# Mutating a minibinder against a phage protein

The target was a phage protein with this sequence: MMYTAVHLCPDGGVIRHPDTQEVANIQIGDFDSMDDAIQQACLDLKCTQMHNGTLTKGYGKGGFMVVPTQELEAV

The starting design was a 70-residue minibinder: SRAEIERRKRKLQGHVDFLKKNAPEKYRSVIEASERVIKNSDDAEEVRNQLFIGRAAYDLAALLVAKRNQ

Modelled complex:
């Protein structure tokens, strides 16, 4: 299944592109499980997992949330 | 900073309430962790971190709700 990482503001809020209002995200890749996608996202984005696919870049630096890409296409 | 911890817990409770109404199964793990932090934590860092997680879940759940109304 294809997974993407949604960009988060320092307060956790989802970042949108101002022109299109599209959710800012970066593709992680195709994986058999979310846990595999999360592990790869932590390596690629130099983040650590906080809880269930929410990743932090460090205090006050925002982070990411890993979701199936299909969830963003449905929104 | 006791007042700030309580303010953040109130914000987090608002996110939890929304998730319970709109996406309880998808965010069950976030809901459970957040309620535990609200009830039991006096650690400013722990409350802040859980609010970050809860806000992310809230925003994504709000997007799903908006899509359902199209």
């Amino acid at each position: 299944m294809m997974y993407t990482a949604v960009h988060l503001c320092p307060d956790g809020g989802v970042i949108r592109h101002p022109d299109t209002q599209e959710v800012a995200n970066i593709q992680i890749g195709d994986f058999d499980s979310m846990d595999d996608a999360i592990q790869q996202a932590c390596l690629d984005l130099k983040c650590t997992q906080m809880h269930n696919g929410t990743l932090t870049k460090g205090y006050g630096k925002g982070g990411f949330m890993v979701v199936p890409t299909q969830e963003l296409e449905a929104v | 900073s006791r007042a700030e911890i309580e303010r953040r817990k109130r914000k987090l409770q608002g996110h939890v309430d929304f998730l319970k109404k709109n996406a309880p199964e998808k965010y069950r793990s976030v809901i459970e962790a957040s309620e535990r932090v609200i009830k039991n934590s006096d650690d400013a860092e722990e409350v802040r971190n859980q609010l970050f997680i809860g806000r992310a879940a809230y925003d994504l759940a709000a997007l799903l709700v908006a899509k359902r109304n199209q």

All structures and changes in binding described here were computed predictions, not laboratory measurements.

## 1. A56V

The starting design served as the first reference. In its third helix, Ala56 touched target Leu8, and A56V enlarged this small side chain.

The variant ranked lower and was dropped. Val56 reached target Gly12 and Met65 as well as Leu8, but binder Ile53 lost target Thr54. A branched, purely nonpolar group may have crowded this spot, so added contacts need not mean a better fit.

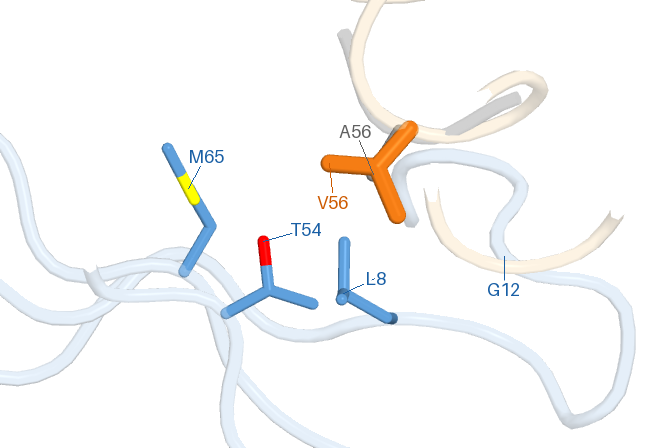
A56V with target Leu8, Gly12, Thr54 and Met65, showing the old side chain in gray, the new one in orange and target residues in blue. Throughout, dashed lines are the polar contacts of just the one model drawn; the description keeps to bonds found in a majority of the models.

## 2. F52R

Binder Phe52, also in helix 3, lay among target Leu8, Pro10, Asp11, Gly12, Met50, Thr54 and Gly62. F52R exchanged its ring for a long, positively charged side chain.

Predicted binding was greatly reduced, and phenylalanine stayed. Arg52 hydrogen-bonded to the backbone of target Pro10 and touched Asp11 and Met50, but lost the rest. The new bond probably could not replace a flat, hydrophobic ring filling the pocket.

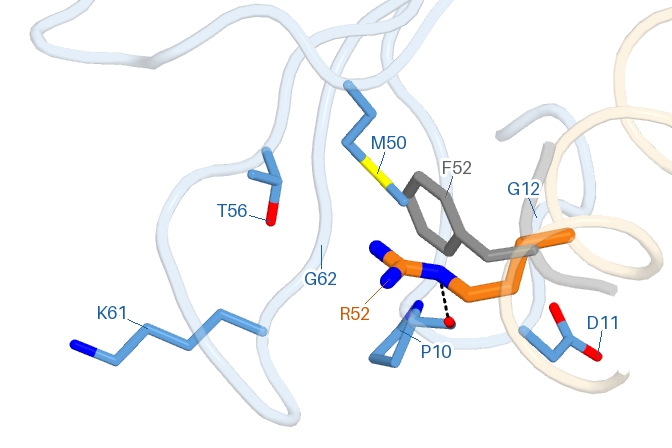
F52R with target residues including Pro10, Asp11, Gly12 and Met50.

## 3. N49I

N49I made a polar position hydrophobic where binder Asn49 rested against target Met50.

The mutation was predicted to be damaging and was not kept. Ile49 touched the same methionine, so the contacts do not explain the decline.

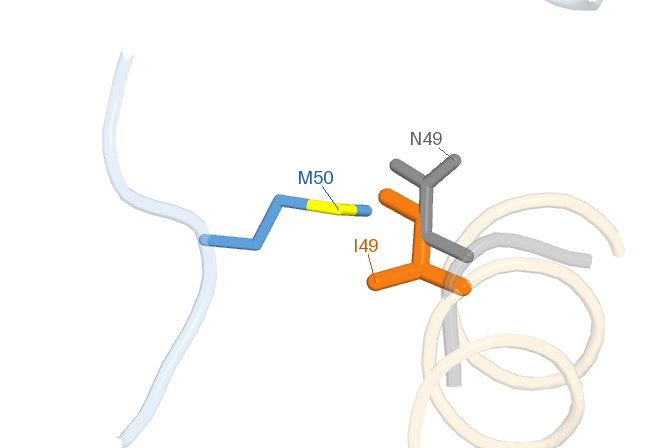
N49I beside target Met50.

## 4. I53F

Binder Ile53 sat against target Met50 and Thr54. I53F introduced a larger, aromatic side chain there.

This variant ranked far lower, leaving the reference as it was. Phe53 touched target His51 and Thr54 but no longer Met50, while binder Ser29 traded a hydrogen bond to target His51 for one to Asn52. The ring was probably too bulky to fit without shifting its neighbors.

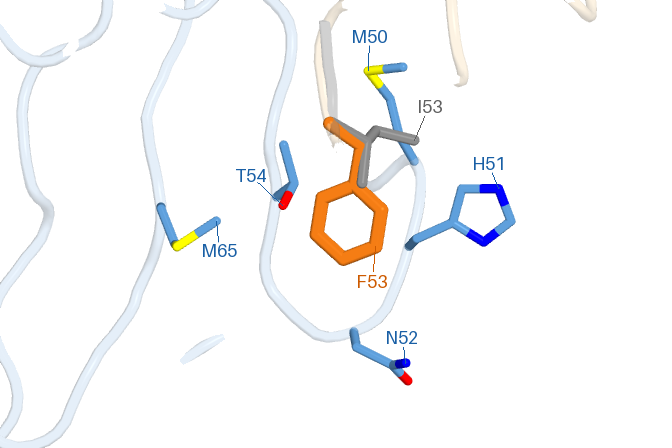
I53F with target Met50, His51, Asn52, Thr54 and Met65.

## 5. F52K

F52K put lysine in place of the binder ring that lay between target Leu8, Met50 and the loop from Pro10 to Gly12.

It was predicted to diminish binding sharply and was discarded. Lys52 retained only target Asp11, and binder Ser29 again moved a hydrogen bond from target His51 to Asn52. As with arginine, a flexible, charged chain seemed a poor substitute for the ring's broad nonpolar surface.

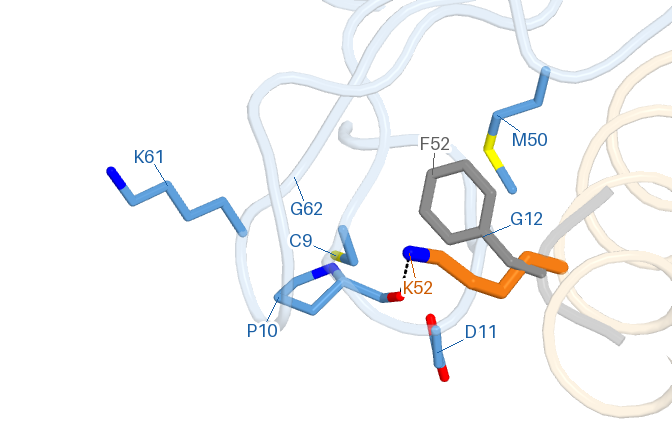
F52K with target residues including Pro10, Asp11, Met50 and Gly62.

## 6. K67V

Near the end of helix 3, binder Lys67 touched target Val75. K67V shortened the side chain and removed its charge.

Predicted binding was essentially unchanged, so lysine remained. Val67 met target Ala74 as well as Val75. This edge of the site may need only modest nonpolar contact, which the carbon chain of lysine can also supply.

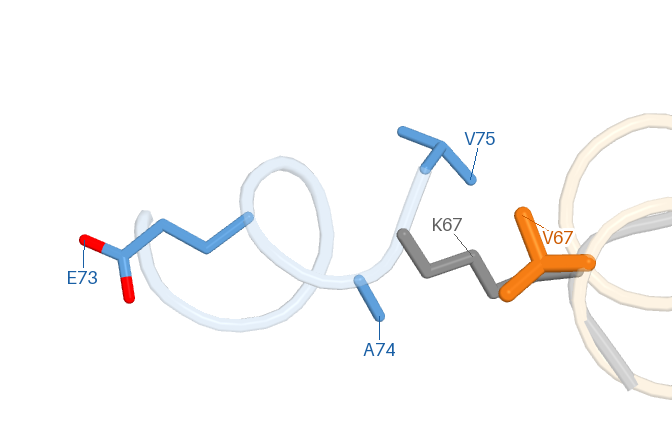
K67V with target Glu73, Ala74 and Val75.

## 7. L64H

Binder Leu64 had no consistent contact with the target. L64H replaced it with a polar ring.

The variant ranked higher and became the reference. His64 lay against target Glu71 and Val75. Elsewhere, binder Ala56 gained target Met65 and binder Asp59 gained target Gly13, while binder Leu60 lost target Val14. Histidine probably extended the interface by suiting a patch that mixes charged and nonpolar groups.

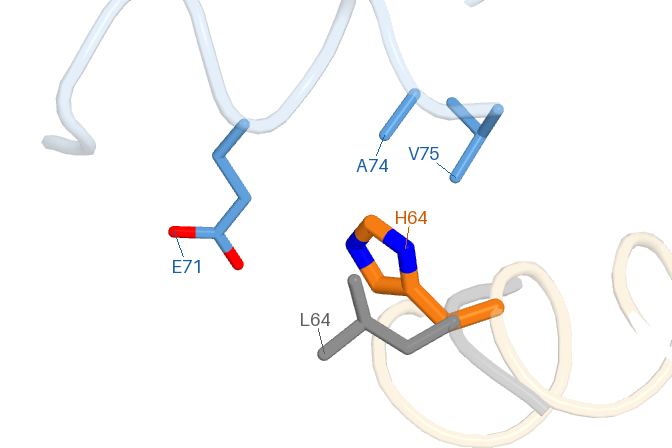
L64H with target Glu71, Ala74 and Val75.

## 8. F52R

F52R was made again, now alongside binder His64. In this reference, Phe52 still occupied the pocket lined by target Leu8, Pro10, Met50 and their neighbors.

The mutation was predicted to be severely damaging and was rejected. No reliable bound arrangement emerged, so no contacts can be assigned to Arg52. The result suggests that His64 had not made the ring dispensable.

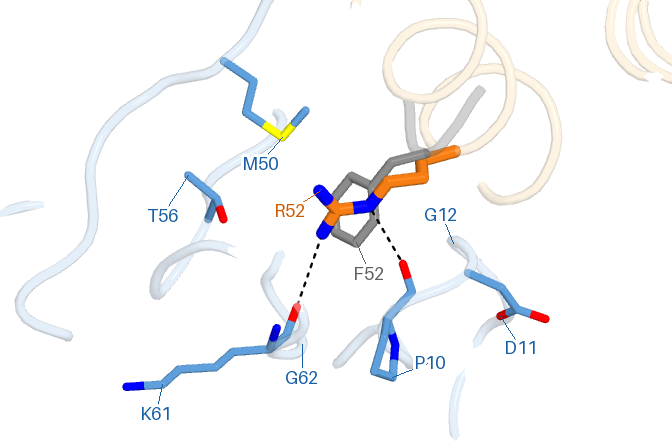
F52R in the His64 binder, with target residues including Pro10, Asp11 and Met50.

## 9. Y27K

In helix 2, binder Tyr27 only grazed target Glu71. Y27K placed a positive charge near that acidic residue.

Predicted binding was much reduced, and tyrosine was retained. Lys27 formed a salt bridge with target Glu71, but binder Lys26 lost its own. Binder Ser29 also lost a hydrogen bond to target His51, and binder Ile53 lost target Met50. The new charge apparently displaced an existing pair, and removing the tyrosine may have unsettled helix 2.

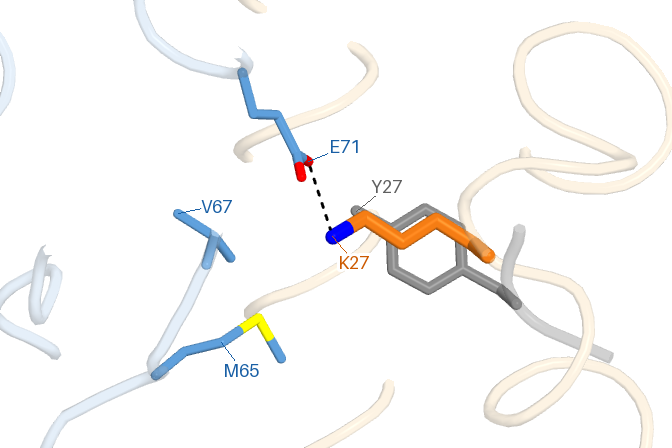
Y27K with target Met65, Val67 and Glu71.

## 10. L63M

Binder Leu63 leaned on target Arg16. L63M substituted a longer, unbranched hydrophobic side chain.

The change was predicted to boost binding and joined L64H in the reference. Met63 kept target Arg16 and added Val14, Val23 and Val75, although binder Asp59 lost target Gly13. Methionine's flexibility likely let it reach a cluster of valines that leucine could not.

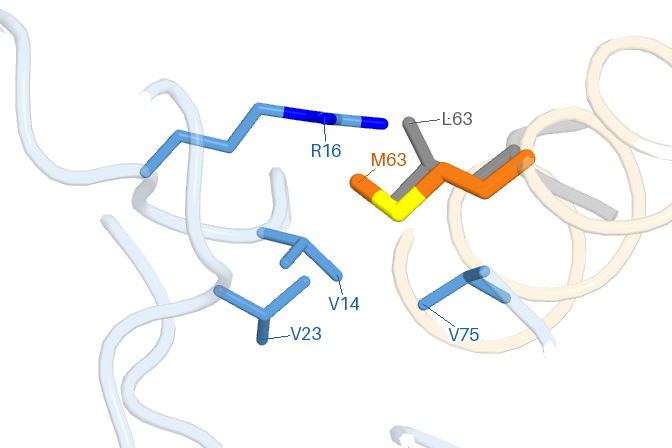
L63M with target Val14, Arg16, Val23 and Val75.

## 11. R48Y

R48Y placed an aromatic ring where binder Arg48 lay against target Tyr59.

The variant ranked about level with the reference and was not adopted. Tyr48 touched target Tyr59 and Gly60 and hydrogen-bonded to the Pro10 backbone. Binder Glu45 also reached target Tyr59, while binder Phe52 lost target Asp11. These gains and losses may have offset each other.

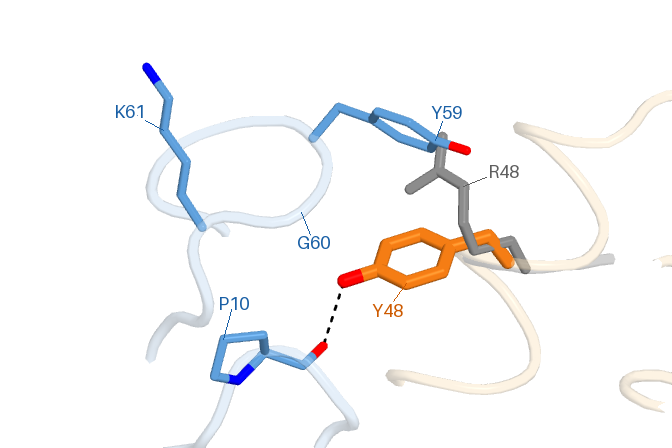
R48Y with target Pro10, Tyr59, Gly60 and Lys61.

## 12. A33S

Binder Ala33, in helix 2, made only glancing contact with target His51. A33S added a hydroxyl group.

Predicted binding stayed about the same, and alanine was kept. Ser33 likewise just brushed the target histidine, suggesting that the hydroxyl found no useful partner.

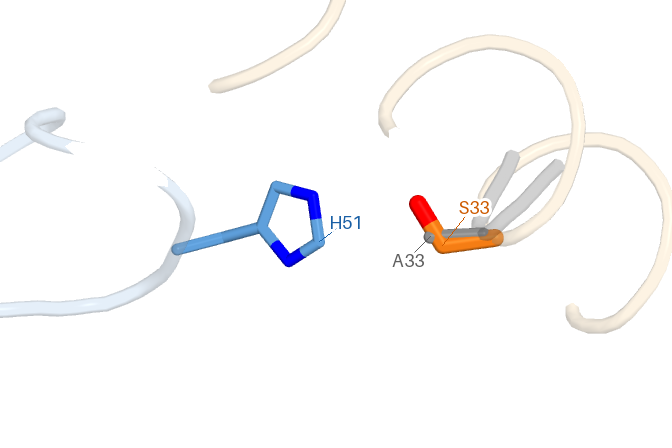
A33S near target His51.

## 13. L60W

In the current reference, binder Leu60 touched only target Met65. L60W introduced a much larger, double-ringed side chain.

Predicted binding improved, and the mutation was carried forward with L63M/L64H. Trp60 spread across target Val6, Val14, Val23, Met65, Val67, Glu71 and Val75, and hydrogen-bonded to Glu71. Binder Ala56, Met63 and His64 gave up packing against target Met65, Val23 and Glu71, respectively. Tryptophan probably filled a broad hydrophobic hollow that leucine had left partly empty, with its ring NH suited to the acidic rim.

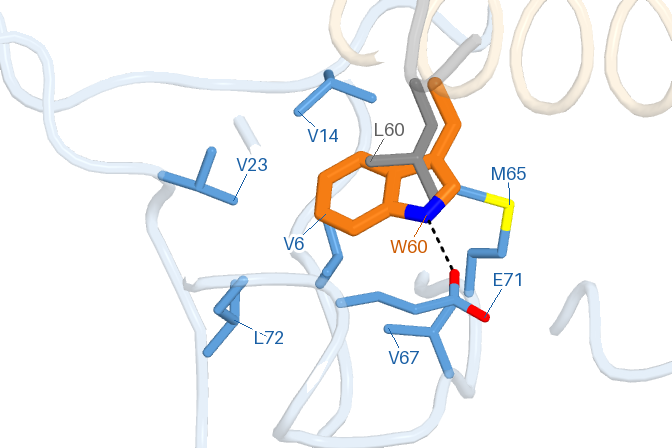
L60W with target residues including Val6, Val14, Val23, Met65, Val67 and Glu71.

## 14. A56T

Binder Ala56 once more touched only target Leu8. A56T introduced a side chain shaped like valine but bearing a hydroxyl.

It was predicted to be tolerated, without a gain, so alanine stayed. Thr56 touched target Leu8 and Met65 and hydrogen-bonded to the Gly12 backbone. As with A56V, binder Ile53 lost target Thr54. The hydrogen bond may have compensated for crowding, although valine and threonine were tested in different references.

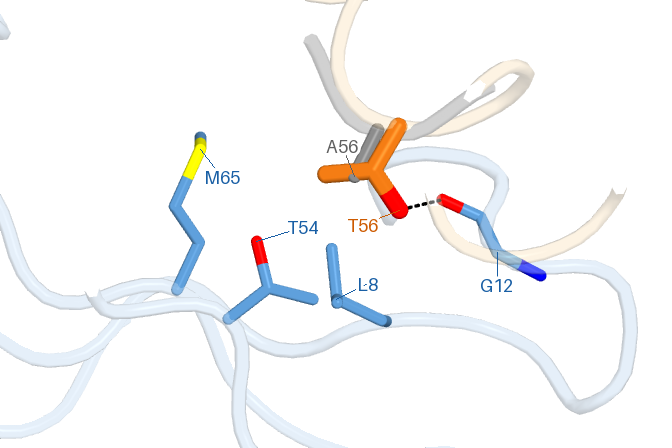
A56T with target Leu8, Gly12, Thr54 and Met65.

## 15. K26R

Binder Lys26 formed a salt bridge with target Glu71. K26R changed the shape of the side chain while preserving its charge.

The ranking hardly moved, and the reference kept lysine. Arg26 made the same salt bridge, so the positive charge probably mattered more than the group carrying it.

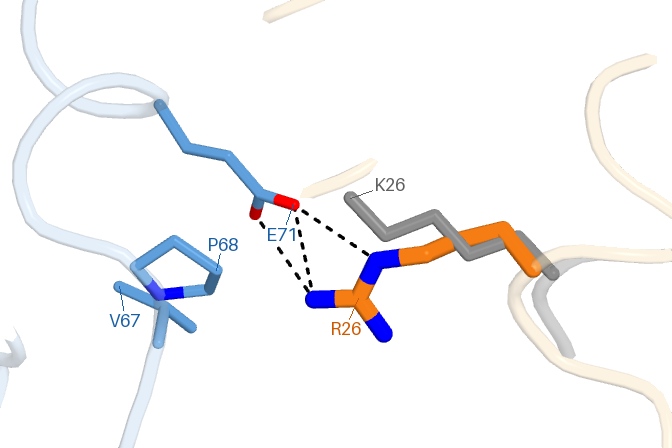
K26R with target Val67, Pro68 and Glu71.

## 16. D59K

Binder Asp59 touched target Val14 and hydrogen-bonded to its backbone. D59K reversed the charge and lengthened the side chain.

The variant ranked lower and was set aside. Lys59 still touched target Val14 but lacked the hydrogen bond. Binder Arg55 also lost target Gly13, and binder Met63 lost target Arg16. Aspartate can accept a hydrogen bond from a backbone NH whereas lysine's charged amine cannot, which likely explains the decline.

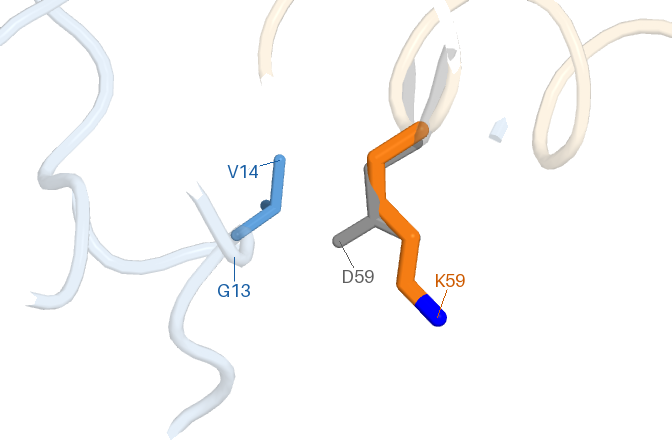
D59K with target Gly13 and Val14.

## 17. R48V

R48V put a short, nonpolar side chain in place of binder Arg48, which still rested on target Tyr59.

Predicted binding was effectively unchanged, and arginine remained. Val48 kept the contact with the target tyrosine, and binder Glu45 gained one. With arginine, tyrosine and valine faring alike, this position appeared permissive.

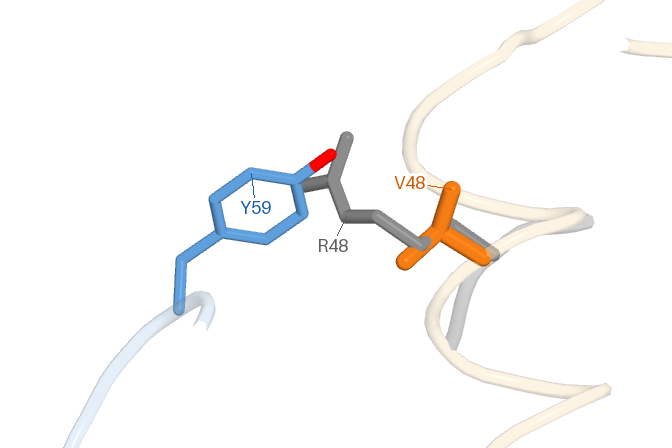
R48V beside target Tyr59.

## 18. R55L

Binder Arg55 ran along target Asp11, Gly12 and Gly13, forming a salt bridge with Asp11. R55L removed its charge.

The mutation was predicted to be tolerated but offered no advantage and was not kept. Leu55 covered the same target loop without the salt bridge, suggesting that surface coverage mattered more here than charge pairing.

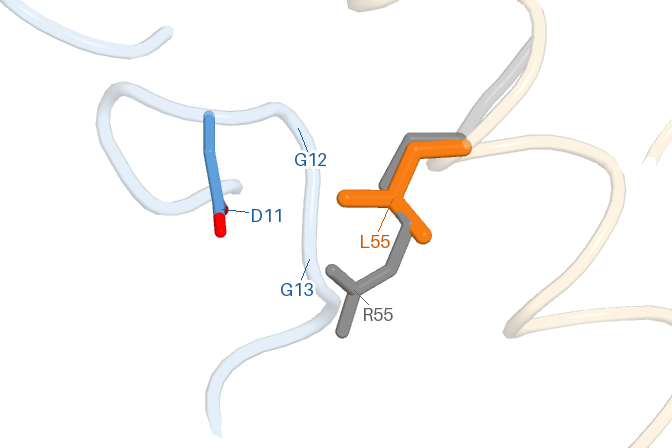
R55L with target Asp11, Gly12 and Gly13.

## The final design

The best design was L60W/L63M/L64H, which ranked far higher than the start and had a confidently predicted interface.

Its sequence was: SRAEIERRKRKLQGHVDFLKKNAPEKYRSVIEASERVIKNSDDAEEVRNQLFIGRAAYDWAAMHVAKRNQ

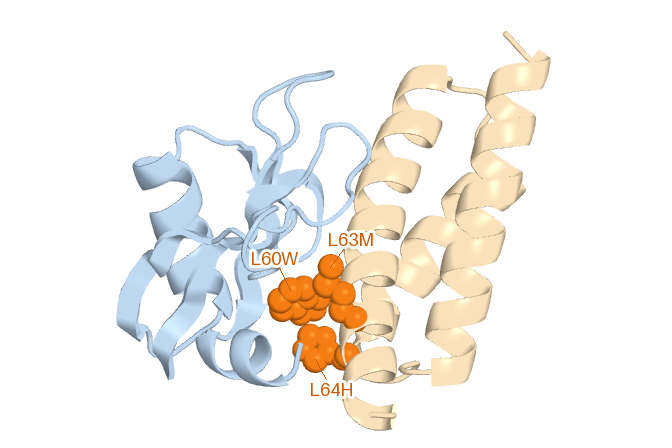
The final complex, with the target in pale blue, the binder in pale orange and the L60W/L63M/L64H side chains as orange spheres.

## What this target wants from a binder

The predictions favored an interface carried mainly by binder helix 3. One part relied on aromatic Phe52 in the pocket around target Leu8, Pro10 and Met50, supported by binder Asn49, aliphatic Ile53 and a small residue at 56, where alanine or threonine served. Binder position 59 favored aspartate, likely as a hydrogen-bond acceptor for the target Val14 backbone.

The predicted gains came farther along that helix. Large, aromatic Trp60 and flexible Met63 covered the target's valine-rich patch, and binder His64 met its rim near target Glu71. From helix 2, a positive residue at 26 paired with target Glu71, and binder Ser29 hydrogen-bonded to target His51. Binder positions 33, 48, 55 and 67 accepted the substitutions tried.

The predictions disfavored positive side chains at binder positions 27, 52 and 59, phenylalanine at 53, valine at 56 and isoleucine at 49. New contacts alone were not enough: the favored mutations covered more of the target while leaving the Phe52 pocket and the existing polar anchors in place.